# Recognition of an ImmA/IrrE Family Metallo-endopeptidase by a Minibinder

An exposed strand edge offers backbone hydrogen bonds, but a partner that takes them must also fit its side chains to the surrounding surface. On this ImmA/IrrE family metallo-endopeptidase from Bacteroidota, that surface mixed histidines, charged groups and hydrophobic residues, so the gain from burying it had to be weighed against the cost of stripping water from polar atoms.

Target sequence: MTRLLLLALLITIGSCNEDPIVEEEQMLPYPGVDDRLWPYFERFELEGEQRGITLNLNTLNIQGRIESIDEEHIAGTCQFRGTSPRLVTIDSEFWNRSSDLFREFIVFHELGHCALRRDHDESASSSGVCLSIMRSGTTDCFDQYSVNTRAYYLDELFSKKGGI

Starting binder, 82 residues: MEYEIEVELEKIYEDGEDVPSSYSVRAIPSPRDPDSEEEEVVIEITLADRALDDPELRERIGSTEEEQKAYFARIARRRLEQ

Structure prediction before any mutation:
């Protein structure tokens, strides 16, 4: 059981206009992860736990960046380098133009690679409708991922664990 | 550091054609030093939805498997330089 050590700085309660110095250096929720990604990393862990999959992204040593990818047709990447931290990168232009739901989609897709070690899954219905957010490409999966269908796709995402 | 790039191209069949969608890239250090801890890099790349509907991008990617692999290899080299 990992203990979280909170460094409580002395907060001076006194005269007006004195701002206490509070530093949050000790225990970041996700060290090495862009703080805009933190809600989605946390959501991934929560959705996995609700489905019987316990993951700790810090223990898996997964890092995250939001940055410009020189090719604007790329939404994200997952990078493995031996025993080094695994790296999720989300394209900043895609991020800036996306809704909360599409941000979740792409972050969860990359974590499907980096955390669940899943490969792409090309499964489709008989009518060609995407059955997994791990489907390669961006065909109709974005159009199918909605508040009404989200639970199905997340059930599927966490039902298959690659090299965990 | 120099790398030899191996591309495994993944395609989906859509509207009567095979469309490049994403790929796995293995970047192998070159020359390989067997006494070194230099390691292969694997990059999973996800194309944005707009890329599949972009005729200009489709043209840049190319129509043959060889052209398509060269396109993604170039992107992977750029990522490794960052």
């Amino acid at each position: 059981m990992t203990r979280l050590l909170l460094l409580a700085l002395l907060i001076t309660i006194g005269s007006c206009n004195e701002d206490p110095i509070v530093e949050e250096e000790q225990m970041l929720p996700y060290p090495g992860v862009d703080d805009r990604l933190w809600p989605y990393f946390e959501r991934f862990e929560l959705e996995g736990e609700q489905r019987g999959i316990t993951l700790n992204l810090n223990t898996l040593n997964i890092q995250g960046r939001i940055e410009s990818i020189d090719e604007e047709h790329i939404a994200g990447t997952c990078q493995f380098r031996g025993t080094s931290p695994r790296l999720v990168t989300i394209d900043s232009e895609f991020w800036n133009r996306s809704s909360d739901l599409f941000r979740e989609f792409i972050v969860f897709h990359e974590l499907g690679h980096c955390a669940l070690r899943r490969d792409h899954d090309e499964s489709a219905s008989s009518s060609g409708v995407c059955l997994s957010i791990m489907r390669s490409g961006t065909t109709d999966c974005f159009d199918q991922y909605s508040v009404n269908t989200r639970a199905y796709y997340l059930d599927e995402l966490f039902s298959k664990k690659g090299g965990i | 550091m120099e790398y030899e790039i191996e591309v495994e191209l993944e395609k989906i069949y859509e509207d009567g054609e095979d469309v490049p969608s994403s790929y796995s890239v293995r970047a192998i250090p070159s020359p390989r030093d067997p006494d070194s801890e230099e390691e292969e890099v694997v990059i999973e790349i996800t194309l944005a939805d707009r890329a599949l509907d972009d005729p200009e991008l489709r043209e840049r990617i190319g129509s043959t498997e060889e052209e398509q692999k060269a396109y993604f290899a170039r992107i992977a080299r750029r990522r490794l330089e960052q």

The binder's third strand paired with the target's edge from Ala75 to Phe80. Nothing was measured at the bench: all structures and outcomes here were computed predictions. Each variant was made from the running best, initially the starting design, and compared with it; only improvements were carried forward.

## 1. V25T

Val25, in the binder's second strand, had no lasting contact with the target. Threonine was predicted to diminish binding. It made no steady contact either, while a few contacts elsewhere shifted. A hydroxyl in place of a methyl may have disturbed the binder's own packing.

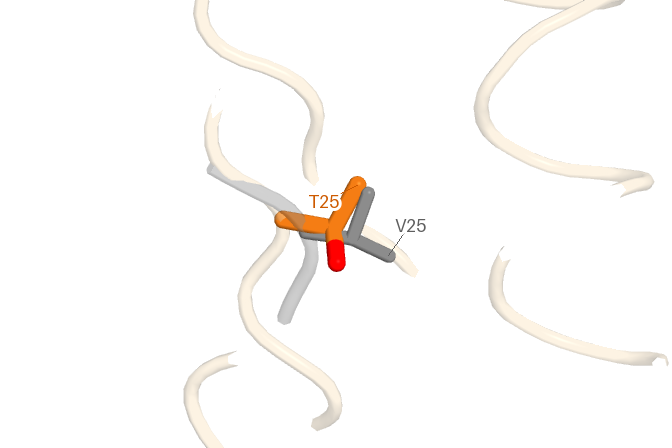
V25T, with the old side chain gray and the new one orange; target residues, blue in close-ups, are too distant to appear here. Each close-up shows one of several predicted models, with close polar atoms joined by dashes; the text counts only contacts that most of the models share.

## 2. E44Y

The binder's Glu44, in the third strand, paired its backbone with target Cys78 and rested against His113. With tyrosine, predicted binding was essentially unchanged. The new residue kept the pairing, touched target Cys78, Phe80, His113 and Asp119, and hydrogen-bonded to Asp119. Contacts lost at binder Ser21 and Ile45 may have offset these gains.

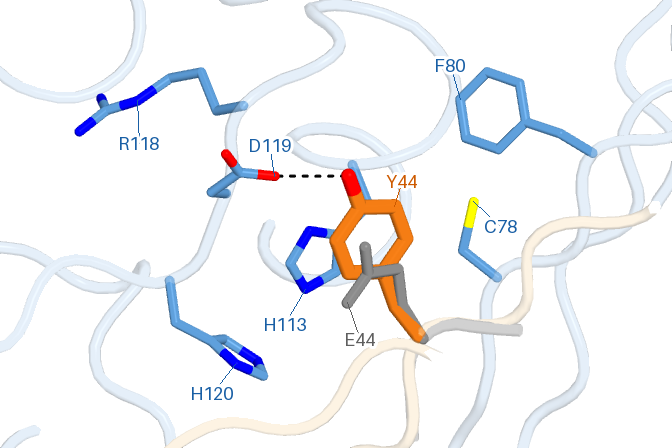
E44Y among target Cys78, Phe80, His113 and Asp119.

## 3. E39K

Glu39, in the binder loop preceding the third strand, lay against target Gly82. Reversing its charge was predicted to diminish binding. Lysine touched the same glycine, so the contacts did not explain the loss.

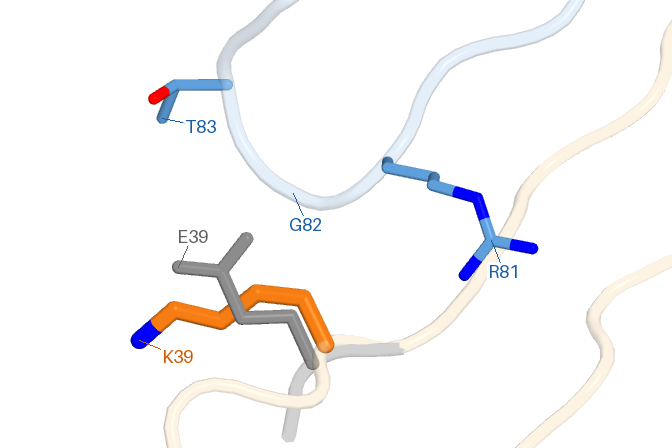
E39K beside target Arg81, Gly82 and Thr83.

## 4. D54T

The binder's loop residue Asp54 only grazed target His73. Predicted binding diminished with threonine, which had no steady partner on the target. Binder Arg50 gained a salt bridge to target Asp140, but contacts with Ser136 and Thr77 were lost. Aspartate may have better supported the local loop shape.

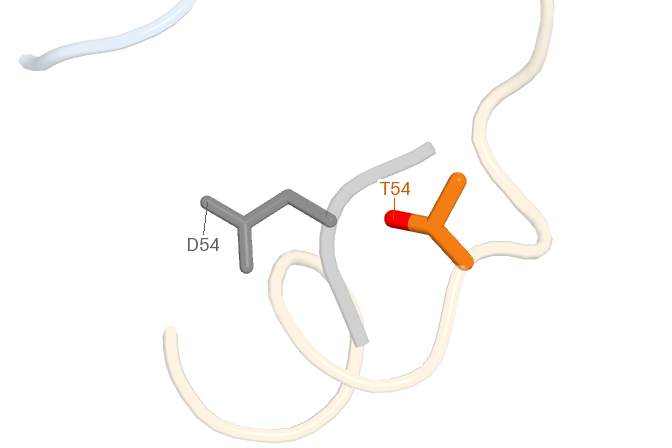
D54T, with the old binder laid onto the new pose and no target residue near enough to draw.

## 5. E39D

This substitution shortened binder Glu39, the neighbor of target Gly82, while preserving its charge. It was predicted to diminish binding. Aspartate no longer held any target contact. Since lysine had also fared poorly, the position may have needed both glutamate's reach and its charge.

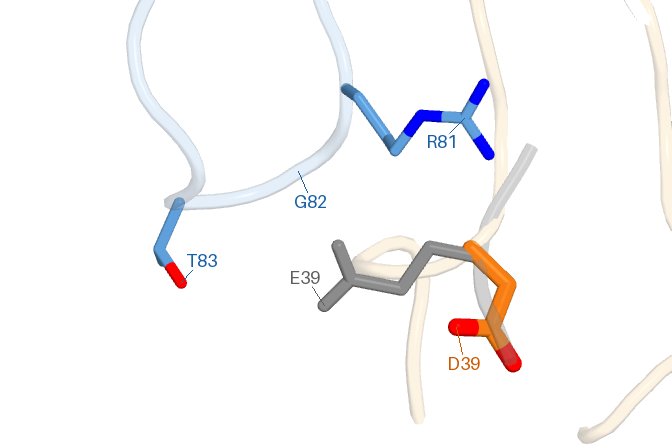
E39D near target Arg81, Gly82 and Thr83.

## 6. I45L

Ile45, in the binder's third strand, nestled against target Ile74 and Thr77. Its isomer leucine diminished binding in the prediction. Both contacts survived, although binder Ile43 lost touch with target Thr77. Isoleucine's branching at the beta carbon favors extended backbones and may have steadied the paired strand.

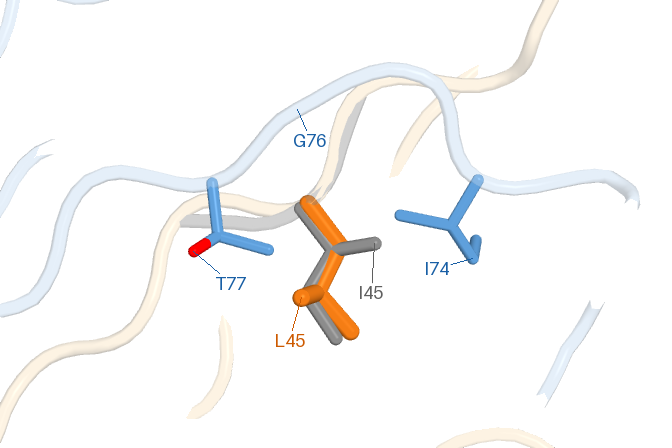
I45L with target Ile74, Gly76 and Thr77.

## 7. D54E

Binder Asp54, at the fringe of target His73, was lengthened by one methylene. The variant was predicted to bind less well. Glutamate formed no persistent target contact. Together with the threonine result, this suggested that aspartate's particular geometry mattered and that negative charge alone was insufficient.

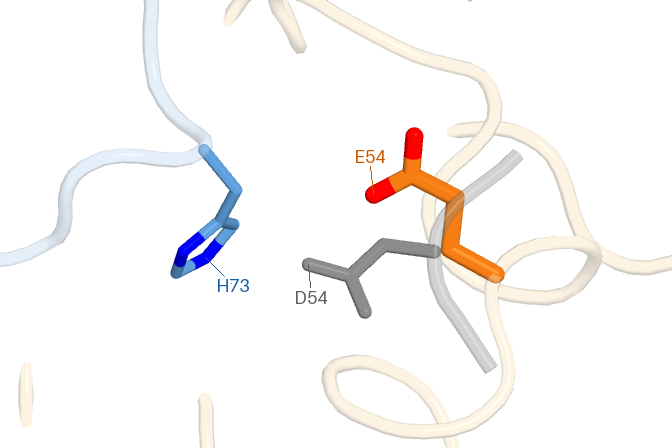
D54E near target His73.

## 8. A48D

Just beyond the third strand, binder Ala48 shared a backbone hydrogen bond with target His73 and touched His73 and Ala75. Aspartate left predicted binding about level. It retained the His73 interactions, reached target Phe94 and formed a salt bridge with Arg97, while binder Asp49 lost target Phe142. That loss and the cost of desolvating a carboxylate may have cancelled the benefit.

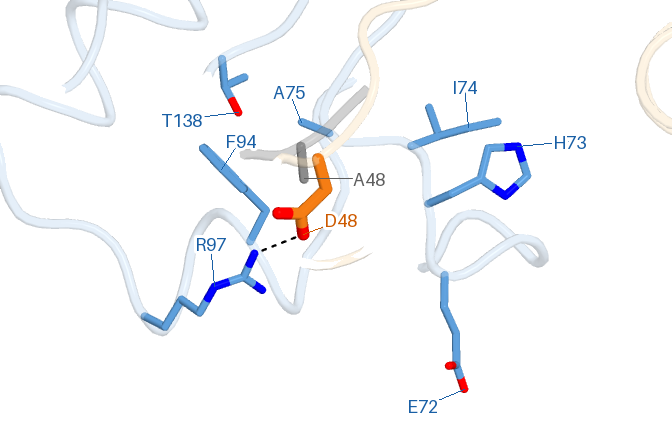
A48D among target His73, Ala75, Phe94 and Arg97.

## 9. D49P

Asp49, in the same binder loop, leaned on target Phe142. Proline was predicted to boost binding, and this variant became the running best. Its ring met both Phe94 and Phe142 of the target, and the backbone of binder Leu47 gained a hydrogen bond to target Thr138. A nonpolar ring probably suited these aromatic neighbors better than a carboxylate, and may also have stiffened the loop.

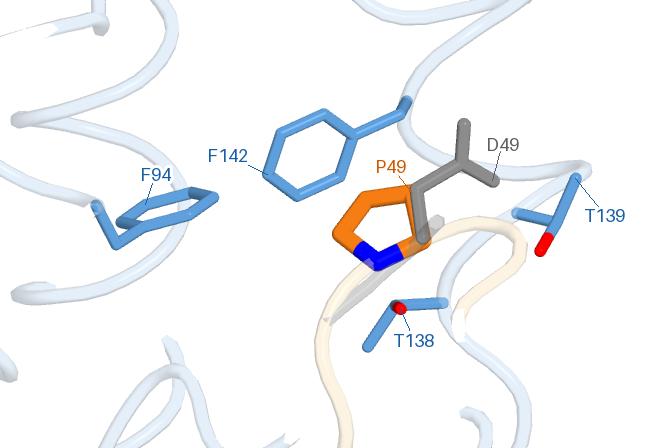
D49P with target Phe94, Thr138, Thr139 and Phe142.

## 10. E40P

Binder Glu40, in the loop before the third strand, merely brushed target Phe80, Arg81 and Gly82. Predicted binding received a boost from proline, which joined D49P in the running best. Pro40 itself only skimmed Phe80 and Arg81. Elsewhere, binder Ser24 replaced Glu10 as a hydrogen-bond partner of target His120, and Glu10 no longer sat near the like-charged target Glu122. The benefit was probably indirect, perhaps arising from a more constrained backbone.

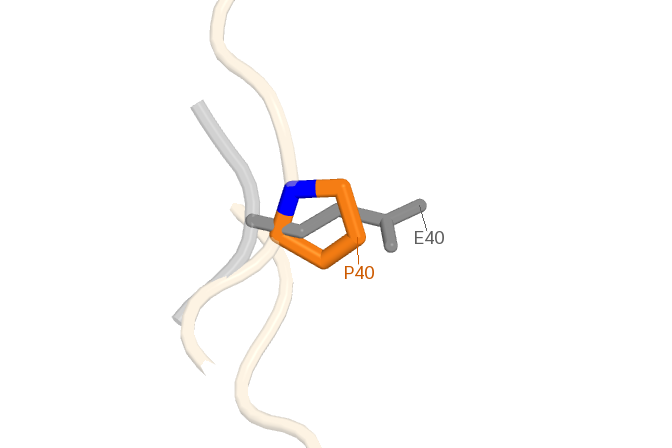
E40P, with no target residue close enough to be shown.

## 11. E44Y

In the binder carrying both new prolines, Glu44 still paired with target Cys78 and touched His113, but also lay near the negative charge of Asp119. Tyrosine was now predicted to boost binding and entered the running best. It preserved the pairing, contacted target Phe80, His113, Asp119 and His120, and hydrogen-bonded to Asp119. Relief of charge repulsion, together with broader packing, could explain why a previously neutral substitution helped in this background.

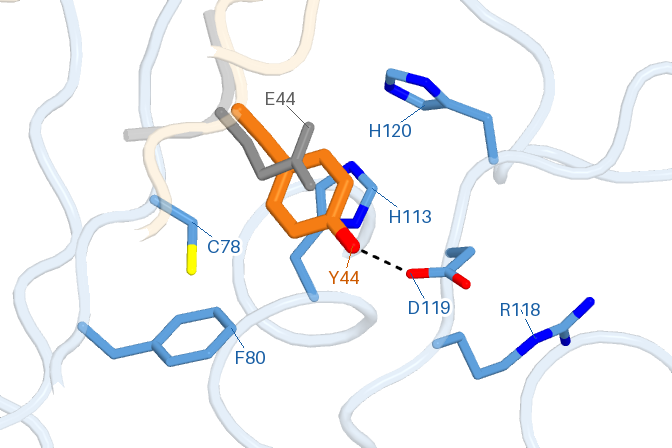
E44Y surrounded by target Cys78, Phe80, His113, Asp119 and His120.

## 12. A48H

Binder Ala48 now engaged only target His73, through packing and a backbone hydrogen bond. Histidine was predicted to diminish binding. It nevertheless added contacts with target Ile74, Ala75 and Phe94, plus hydrogen bonds to Asp91 and the Ile74 backbone. Binder Ile12, Tyr44 and Leu47 lost contacts, suggesting that the bulky ring was accommodated at the expense of the wider fit.

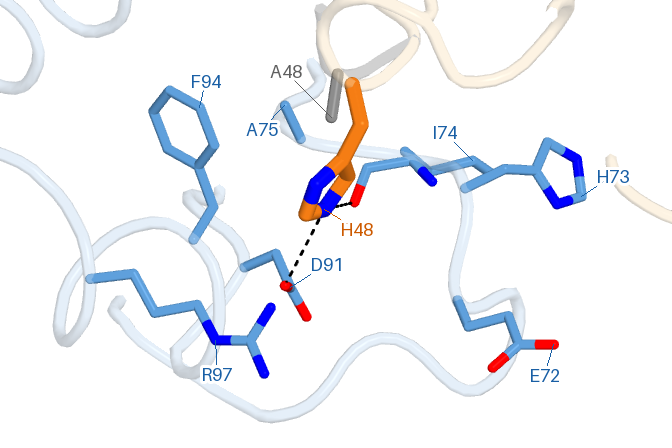
A48H among target His73, Ile74, Ala75, Asp91 and Phe94.

## 13. V25T

In the running best, second-strand Val25 made glancing contact with target His120. Threonine was predicted to diminish binding sharply. It had no steady target contact, and both its neighbors lost partners: binder Ser24 its hydrogen bonds to target His120 and Ser136, and binder Arg26 its salt bridge to target Asp119. Valine probably helped position this strand, which now contributed more to the interface.

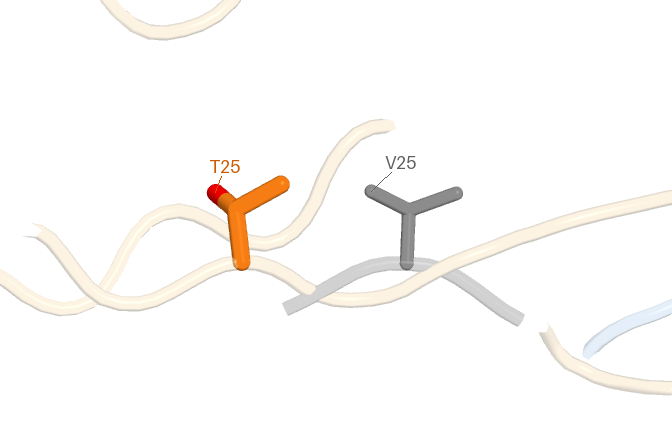
V25T, with the old binder superimposed on the new pose and no target residue within drawing range.

## 14. R26K

Arg26, in the binder's second strand, formed a salt bridge with target Asp119. Lysine made no appreciable difference to predicted binding, so arginine stayed. The bridge persisted, suggesting that either positive group could serve.

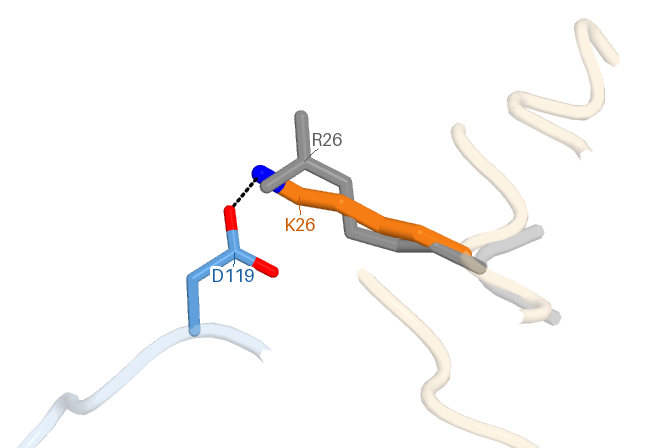
R26K opposite target Asp119.

## 15. Y71F

Tyr71, in the binder's second helix, hydrogen-bonded to target Asp70. Predicted binding held steady without the hydroxyl, and tyrosine was retained. Phenylalanine gave up the bond and lay against target Glu71 instead. The bond may have been worth little, or the new contact may have compensated.

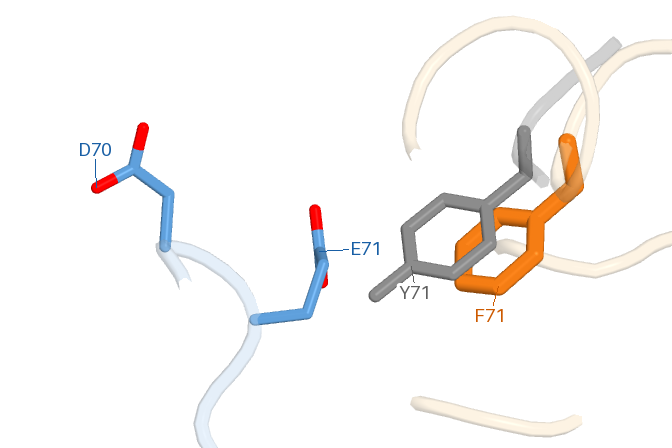
Y71F beside target Asp70 and Glu71.

## 16. Y44F

Binder Tyr44 touched target Phe80, His113, Asp119 and His120 and hydrogen-bonded to Asp119. Phenylalanine was predicted to bind about equally well, leaving the running best unchanged. It kept those packing contacts and the backbone pairing with target Cys78, so the ring appeared to matter more than the hydroxyl.

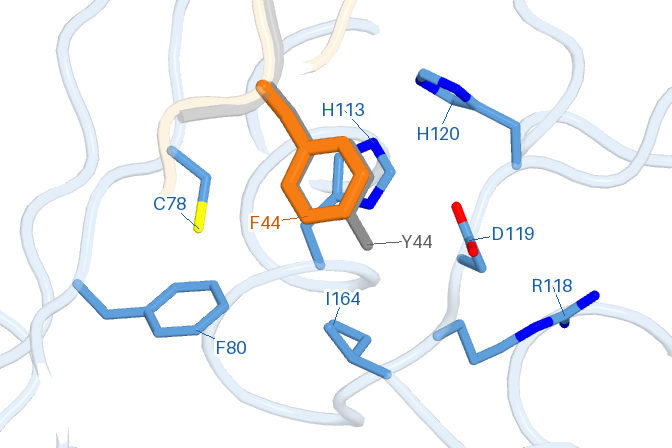
Y44F among target Cys78, Phe80, His113, Asp119 and His120.

## The final design and the preferences of the site

The overall best was variant 11, combining D49P, E40P and E44Y. It was predicted to bind far better than the starting design, with a confidently modelled interface.

Final sequence: MEYEIEVELEKIYEDGEDVPSSYSVRAIPSPRDPDSEEEPVVIYITLAPRALDDPELRERIGSTEEEQKAYFARIARRRLEQ

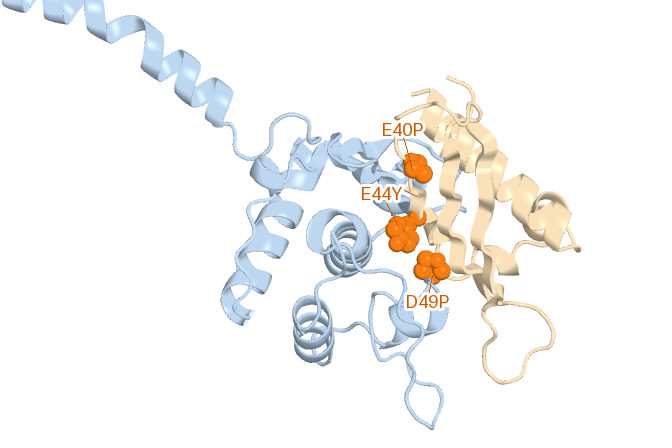
The final complex, with the target pale blue, the binder pale orange and the side chains changed by E40P, E44Y and D49P as orange spheres.

The predictions favored a binder built around strand pairing, with the backbones of Val42, Tyr44, Thr46 and Ala48 bonded to the target edge from Phe80 to His73. Binder Thr46, never varied, also hydrogen-bonded to target His109 and Glu110. On this framework, they favored an aromatic ring at binder position 44 against target Phe80, His113 and His120, at least once the prolines were present; proline at 49 against target Phe94 and Phe142; and proline at 40 leading into the strand. Either arginine or lysine served at 26, and the hydroxyls at 44 and 71 were each dispensable.

The predictions also favored keeping the binder's Val25, Glu39, Ile45 and Asp54, where even conservative substitutions were costly, and avoiding histidine at 48. Added contacts did not reliably improve modelled binding, and residues that scarcely met the target could matter greatly, probably by positioning those that did.